# A nanobody against a putative pre-16S rRNA nuclease

The target was a putative pre-16S rRNA nuclease from Bacillota, possibly a single domain of the protein. Its site combined an exposed loop, the adjoining strands and nearby helices, and was largely nonpolar with charged groups around the edge. The binder was a 112-residue nanobody.

Target sequence: MEKRIIAFDIGDKRVGVAVSDPFNTFALPASTFFRTKNAEEDAEKLAALAREKEAGLIVCGLPFNFDGSESAQTIKTKKFAQLLEARTELPVVFEDERFTTMEAERVLISGGVRRENRKQSIDSIAASYILEGYLNKRNKGANQ

Starting nanobody: EVQLVESGGGLVQAGGSLRLSCVASGIDIKDHVMAWYRQPPGNERDWVATIFRAWIRYADSVKGRFTVSRDNAKNTLYLQMNSLEPEDTATYYCWDFDTDIWGQGTLVTVSS

The two are predicted to dock like this:
């Protein structure tokens, strides 16, 4: 089995987590991590999760402004990704995450999931869309 | 102890339908990410469909023909397969992502 790919949708209060399937062809929503006030502690816990999932690559979403420019959140995400890279010694790549949260919420609403229950699923589903984007690009290159 | 047991496979003519079941024991699958895979003879396992609560995804090759669903009261995952083609011939596996447990598979053979 190849090493898995883990993706993070890094927010201020929560991190959505997705992991590739055993064959690295499809993205699976994994969990939601609730952040603390200590980014070093958060990074260590997420690094432990990456090791538990036997990941060989980390994909992080970058929350650009809708016009594609960097935001304050973009900068925060890059800084947190540096902590992850240091703690895991794994390569970190970035994917554009514009619109992934809205799409995740739309799907859950159309499926009748109540508002109070969507919070637990939205972040991991949004993270799976980030990972899907990476996998689609990787698989196009692999056709070469 | 966690177990997944598939059933419902068999021989069916092209254009026919089958419903596969995957009964889980030792876990409650309500909030798990569950998937169906299939392994055609002499080939690798291919992803078929994934379900996580109301979030459902399908492989392009089965969209519109297959439907995944879950009955939480019976702790059972289903795959309804319609308009079957000979290319759907495979052993179908149920997989629970949260526990990384596979079922033993159920064989589906579609004759032309």
């Amino acid at each position: 089995m190849e090493k898995r790919i883990i993706a993070f949708d890094i927010g201020d209060k929560r991190v959505g987590v997705a992991v590739s399937d055993p064959f690295n062809t499809f993205a699976l929503p994994a969990s939601t991590f609730f952040r603390t006030k200590n980014a070093e502690e958060d990074a260590e816990k997420l690094a432990a999760l990456a090791r538990e999932k036997e990941a060989g690559l980390i994909v992080c979403g970058l929350p650009f402004n809708f016009d594609g420019s960097e935001s304050a959140q973009t900068i925060k995400t890059k800084k947190f990704a540096q902590l992850l890279e240091a703690r895991t010694e794994l390569p970190v790549v970035f994917e554009d995450e514009r619109f992934t949260t809205m799409e995740a919420e739309r799907v859950l609403i159309s499926g009748g999931v109540r508002r109070e229950n969507r919070k637990q699923s939205i972040d991991s589903i949004a993270a799976s869309y980030i990972l899907e984007g990476y996998l689609n690009k990787r698989n196009k290159g692999a056709n070469q | 102890e966690v177990q997944l047991v598939e059933s419902g496979g068999g021989l069916v003519q092209a254009g026919g339908s089958l419903r596969l079941s995957c009964v889980a024991s030792g876990i409650d699958i309500k909030d798990h990410v569950m998937a169906w895979y299939r392994q055609p003879p002499g080939n690798e396992r291919d992803w078929v469909a994934t379900i996580f609560r109301a979030w459902i995804r399908y492989a392009d090759s089965v969209k519109g023909r297959f439907t995944v669903s879950r009955d939480n009261a019976k702790n059972t995952l289903y795959l309804q397969m319609n308009s079957l083609e000979p290319e759907d011939t495979a052993t179908y596996y149920c997989w629970d992502f949260d526990t990384d447990i596979w079922g033993q598979g159920t064989l589906v053979t579609v004759s032309s």

Numbering runs sequentially along each chain and follows no antibody scheme. All structures, and all gains, losses and neutral effects, were computational estimates rather than measurements.

At the start, the nanobody's framework covered the target's D21–F26 loop, CDR3 lay against the strands around target L28, and CDR2 reached toward the helices. Each variant was built on the best design so far, called the reference, and compared with it.

## CDR2 and the neighbouring CDR1

The first edit was R57Y, in CDR2. The arginine lay against target F26 and formed a salt bridge with target E132. The variant was predicted to bind much more loosely, and it could not be placed reliably on the target. Tyrosine cannot supply the positive charge, which may have been part of the problem.

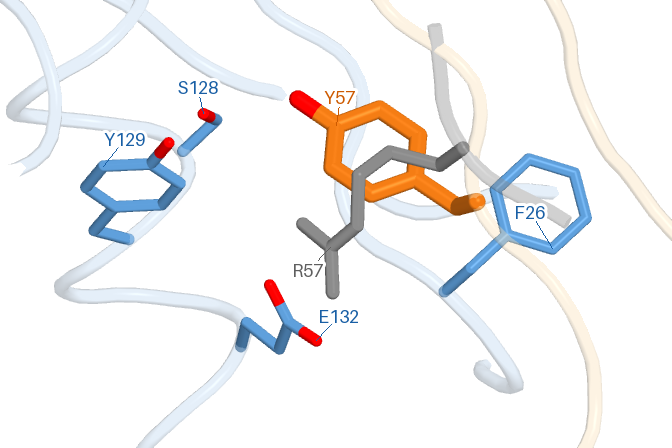
R57Y is shown near F26, Y129 and E132, with the old side chain gray, the new one orange and target residues blue. The close-ups each come from a single predicted structure, whose polar contacts are dashed; some don't hold up in repeat predictions, and the text doesn't count them.

W55G removed a CDR2 tryptophan that touched target F26, P29, V107, I125 and Y129, and also hydrogen-bonded to Y129. The computed effect on binding was strongly negative, with no dependable binding mode. Glycine has no side chain and makes a loop more flexible, so it probably sacrificed both buried surface and shape.

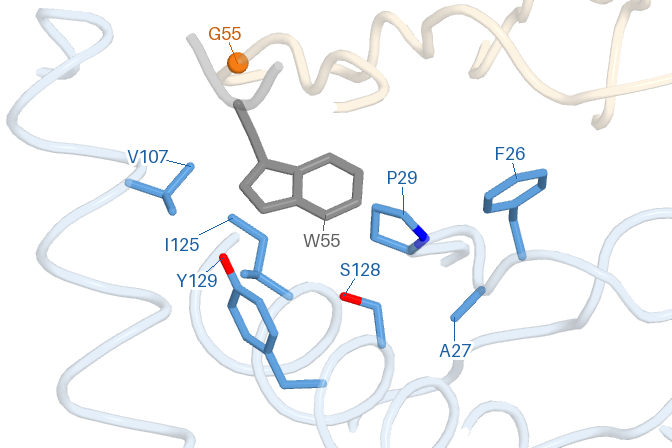
W55G is shown with target F26, P29, V107, I125 and Y129.

K30R exchanged one basic residue for another in CDR1, where the lysine had no persistent target contact. It made little difference to predicted binding. The arginine also stayed clear of the target, as might be expected of a conservative edit outside the interface. The starting design remained the reference.

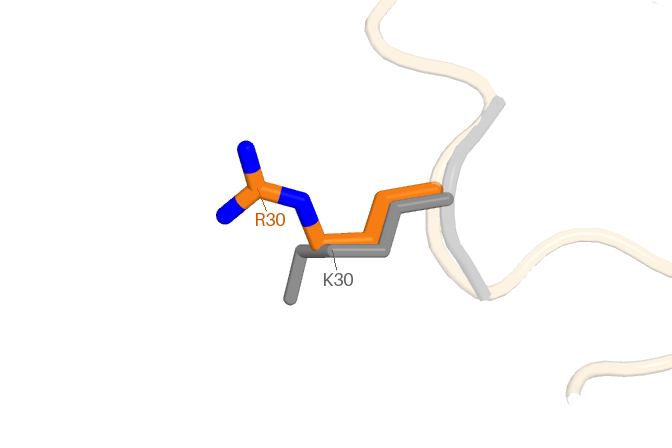
K30R is shown with no target residue close enough to draw.

## CDR2 and CDR3 across the strands and helices

The next variant was R53K/A54K/W95Y. Binder R53 hydrogen-bonded to target Q120, S121 and the backbone of N117, while A54 touched target G111. In CDR3, W95 rested on target P22 and L28. The variant was predicted to bind far less strongly than the reference, and no reliable complex emerged. Crowding by lysine at 54 or a smaller ring at 95 could have contributed, but the effects could not be separated.

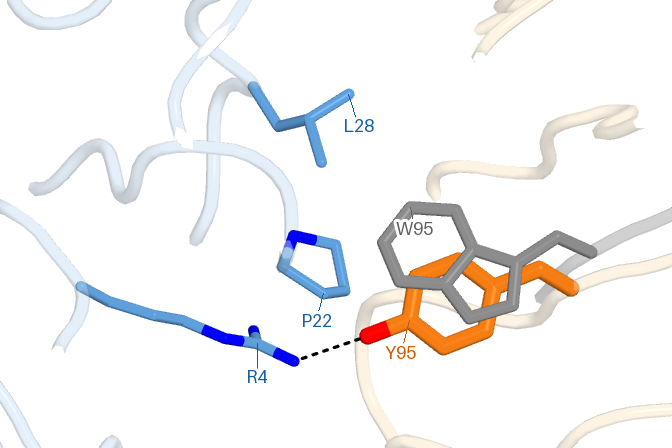
W95Y is shown beside target R4, P22 and L28.

T50N/F52I/W55L changed three CDR2 residues. T50 touched target F26, F52 lay against target P29, S121 and I125, and W55 made its broad contact between target F26 and the helices. With these edits, predicted binding weakened. N50 still met F26, but I52 kept only P29 and L55 only V107.

Elsewhere, binder W47 gained target T25, W95 gained target D21, and D100 formed a salt bridge with target R4. Binder V33, R53 and R57 lost their contacts with target P29, Q120 and F26, respectively. The gains apparently did not make up for the lost aromatic surface, although no edit could be singled out.

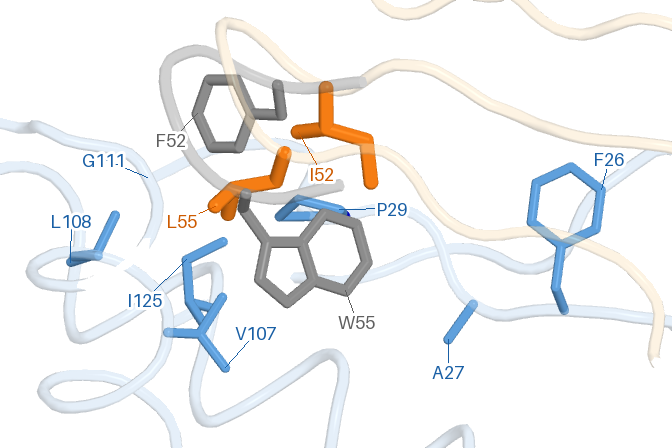
W55L and F52I are shown among target F26, P29, V107 and I125.

F52P changed only the phenylalanine that spanned target P29, S121 and I125. The calculation suggested poorer binding and left the orientation uncertain. Proline has little reach and restricts the backbone, so it probably could not bridge strand and helix as the phenyl ring had.

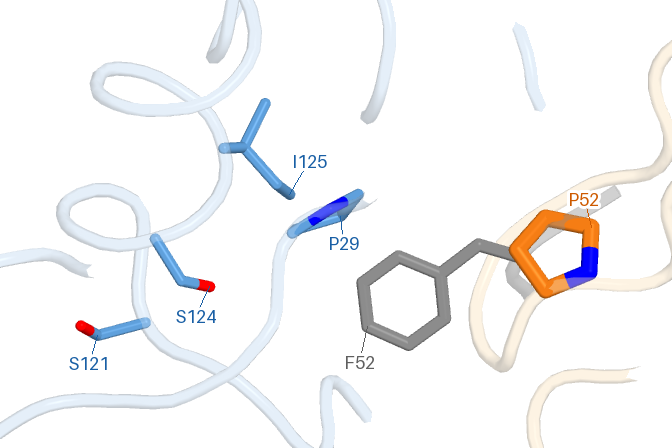
F52P is shown with target P29, S121, S124 and I125.

V33M/A54S/F97D involved all three CDRs. V33 touched target L28 and P29, A54 met target G111, and F97 covered target V19, L28 and A30. Once these edits were in place, the nanobody was expected to bind much more loosely, and it had no well-defined position on the target. A carboxylate on that nonpolar patch was a plausible cause, since burying charge is costly, but the other edits may have mattered too.

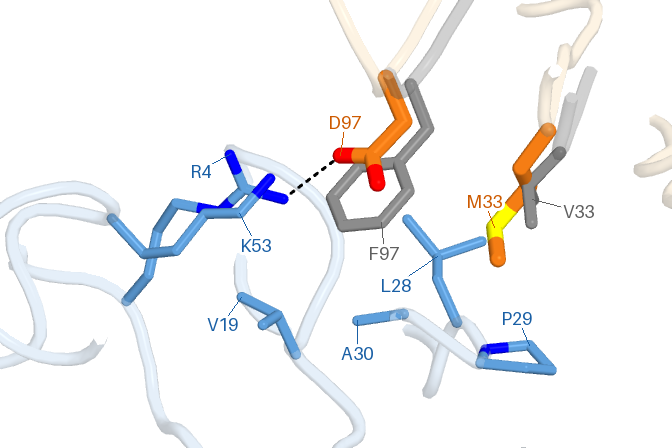
F97D and V33M are shown against target V19, L28, P29 and A30.

## CDR2 from its tip to the target's F26

R53I replaced the arginine that hydrogen-bonded to target N117, Q120 and S121. The predicted effect on binding was positive, and this variant became the reference. Isoleucine gave up those bonds and settled against target V113. Exposed hydrogen bonds compete with water and often contribute little, so a compact hydrophobic contact may have been worth more than a flexible polar one.

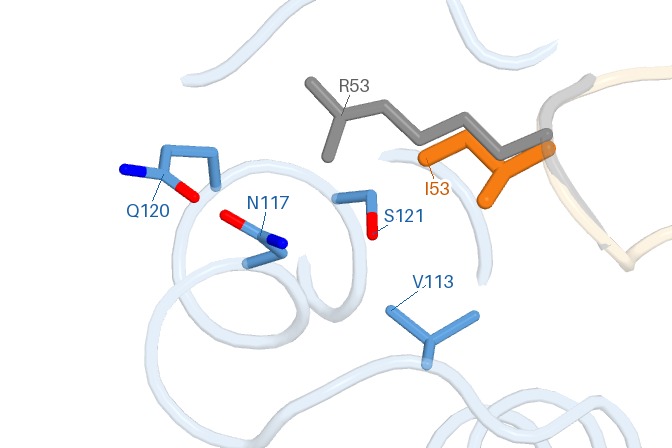
R53I is shown near target V113, N117, Q120 and S121.

T50K, built on the R53I design, lengthened a side chain that touched target F26. It made modelled binding weaker. The lysine kept F26 and hydrogen-bonded to the backbone of target A27. Binder Y37 also gained F26, but W55 and R57 both lost it. In this setting, the longer side chain seemed to disturb its neighbours more than its new bond repaid.

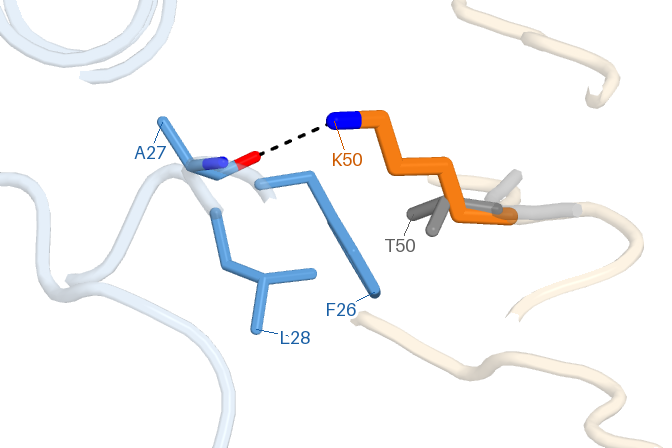
T50K is shown beside target F26, A27 and L28.

R57T shortened the residue that lay on target F26 and paired with target E132. The variant was predicted to bind less strongly than the reference. Threonine retained the F26 contact but not the salt bridge, which suggested that the charge pair was useful in this arrangement.

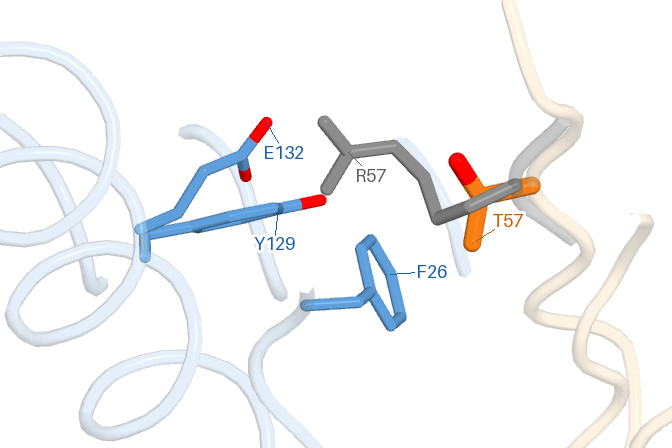
R57T is shown with target F26, Y129 and E132.

In V33M/F52I/F97I, the old V33 touched target P29, F52 spanned target P29, S121 and I125, and F97 covered target V19, L28 and A30. Computed binding weakened sharply, and no trustworthy placement was found. All three replacements were hydrophobic, so shape was a likelier problem than polarity, though which edit fitted badly was unclear.

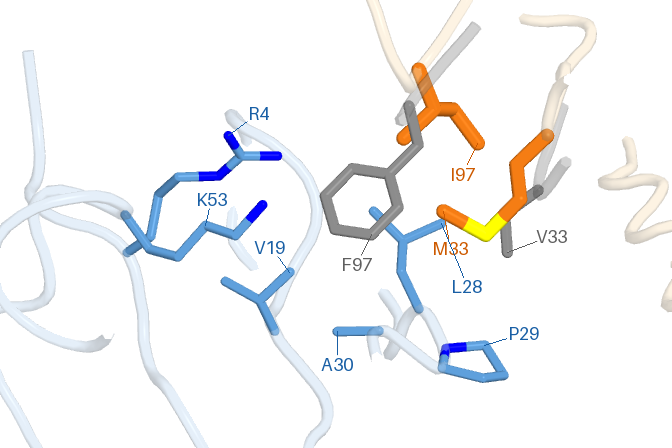
F97I and V33M are shown against target V19, L28, P29 and A30.

R57Y was then tried on the R53I reference, where the arginine still contacted target F26 and E132. The prediction was for much poorer binding, again without a dependable complex. Both replacements at 57 removed the charge, but tyrosine fared worse than threonine, perhaps because its rigid ring was also harder to accommodate.

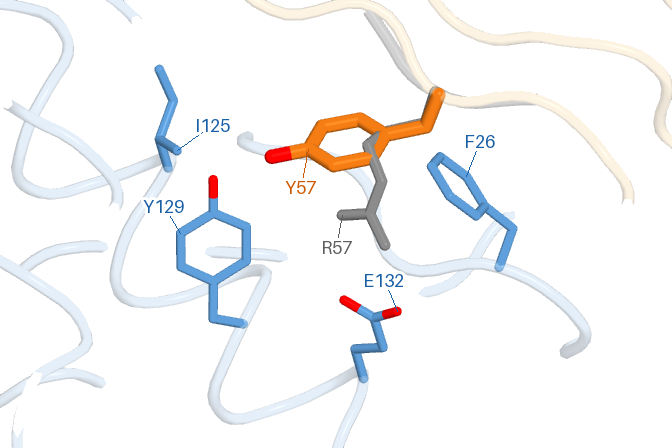
The R57Y variant is laid onto the earlier design's pose, near target F26, I125, Y129 and E132.

## CDR3 and the edge of the sheet

D98K reversed the charge of a CDR3 residue with no lasting target contact. With this edit, the nanobody was predicted to bind more tightly, and the variant became the reference, carrying R53I and D98K. The lysine made no steady contact either, so the contacts did not explain the gain. Longer-range electrostatics or a change in loop conformation were possibilities.

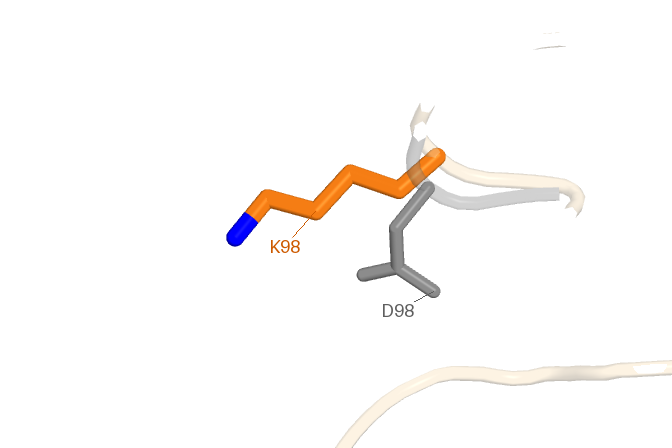
D98K is shown with no target residue close enough to draw.

T50K/F52H/F97L came next. In this reference, T50 only grazed target L28, F52 touched target P29, S121 and I125, and F97 covered target V19, L28 and A30. The predicted effect was strongly positive, and all three edits were carried forward.

Binder K50 lay against target F26, H52 kept target P29 and I125, and L97 kept target L28 and A30. The backbones of binder L97 and K98 now hydrogen-bonded to the target's K53. Binder A54 moved from target G111 to V107 and L108, while W55 lost target V107 and V33 lost target P29.

The smaller side chains at 52 and 97 may have let the nanobody settle differently, but none of the edits could take the credit alone. T50K had been unfavorable by itself on an earlier reference, so its effect may have depended on its neighbours.

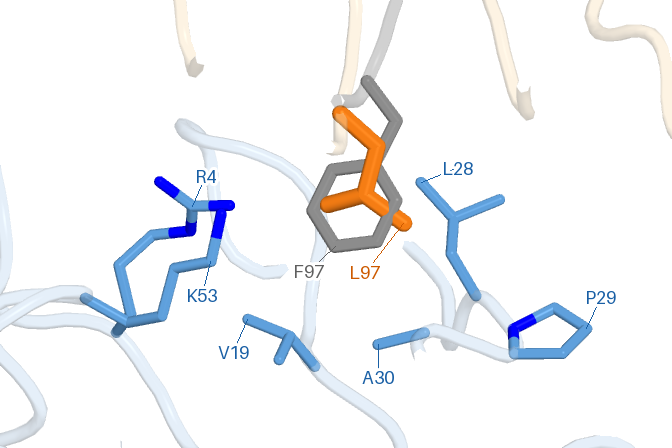
F97L is shown with target V19, L28, A30 and K53.

## The contacts with the helices and central strands

V33R/A54L/D100E was built on that new reference. V33 touched target L28, A54 fitted against target V107 and L108, and D100 formed salt bridges with target R4 and K53. These edits made predicted binding much weaker, and the nanobody adopted a different orientation. R33 met target F26, E100 touched target P22 instead of making the salt bridges, and L54 had no steady partner. Every edit added length or bulk, which together may have overfilled the original interface.

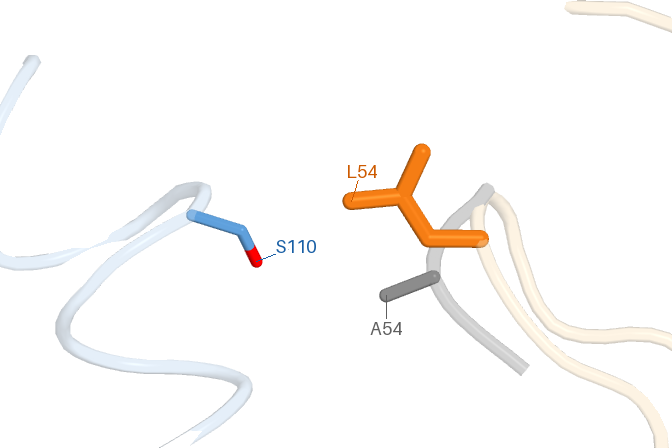
A54L is shown near target S110, with the old binder laid onto the new pose.

A54N changed just the alanine that sat against target V107 and L108. The variant was expected to bind far less strongly than the reference and could not be positioned with confidence. A larger, polar amide probably suited this close hydrophobic contact poorly. Lysine, serine and leucine had also appeared here only in variants that fared badly, though always alongside other edits.

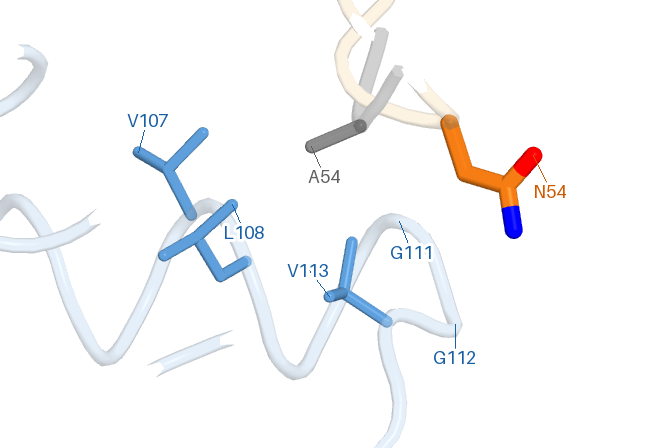
A54N is shown beside target V107, L108, G111 and V113.

L97E replaced the leucine that covered target L28 and A30 and whose backbone bonded to target K53. Predicted binding weakened greatly, with no reliable binding mode. Although target R4 and K53 were nearby, the side chain faced nonpolar surface, where a carboxylate would probably lose water without compensation. The earlier variant containing F97D was consistent with this.

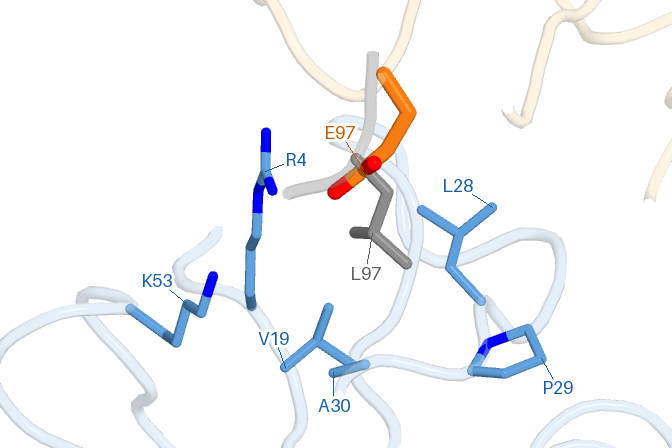
L97E is shown with target R4, L28, A30 and K53.

W55F reduced the tryptophan, which by now touched only target P29. The calculation suggested poorer binding, and the reference was kept. Phenylalanine retained P29 and added target V107, so lost contacts could not account for the result. The larger indole may have supported the shape of CDR2, which would also fit the glycine and leucine variants.

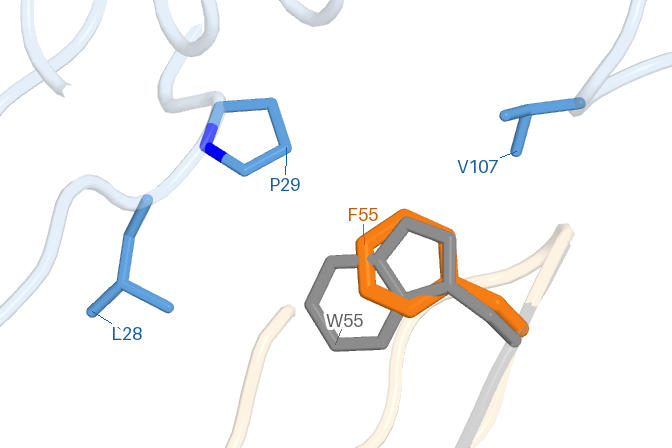
W55F is shown beside target L28, P29 and V107.

## The complex as a whole

The best design carried T50K/F52H/R53I/F97L/D98K. It was predicted to bind far more strongly than the starting nanobody, and its interface was modelled with confidence.

Final nanobody: EVQLVESGGGLVQAGGSLRLSCVASGIDIKDHVMAWYRQPPGNERDWVAKIHIAWIRYADSVKGRFTVSRDNAKNTLYLQMNSLEPEDTATYYCWDLKTDIWGQGTLVTVSS

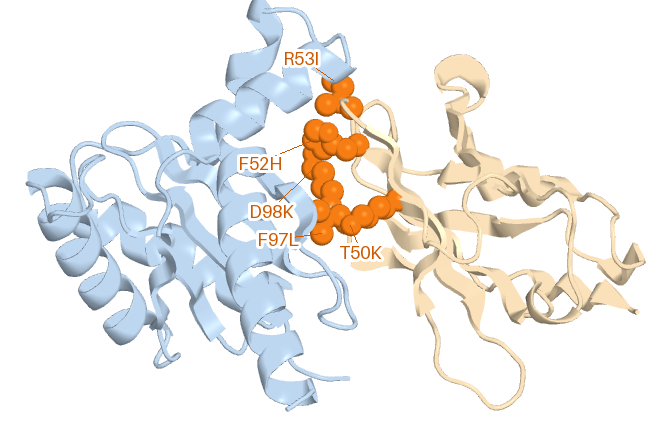
The final complex is shown with the target pale blue, the binder pale orange and side chains that differ from the start as orange spheres.

The predictions favored nonpolar cover for the target's central strands, supplied by binder V33, W95 and L97 around target L28 and A30, with the rings of H52 and W55 on target P29. Toward the helices, they favored a small alanine at 54 against target V107 and L108, and a hydrophobic isoleucine at 53 against target V113. Binder K50 lay on target F26, but was favored only together with H52 and L97. Lysine was preferred to aspartate at 98, for reasons that remained unclear.

Framework residues Y37, R45, W47 and W102 covered the target's P22, F23 and F26, and Y37 hydrogen-bonded to target D21; these positions were never varied. At the edge, acidic binder D100 paired with target R4 and K53. Arginine was favored at 57 when tested, although it had no steady contact in the final complex.

The predictions argued against an acidic side chain at 97, a larger or polar one at 54, proline at 52, and anything smaller than tryptophan at 55. Overall, they favored closely fitted nonpolar and aromatic side chains in the centre, with charge pairs kept to the rim.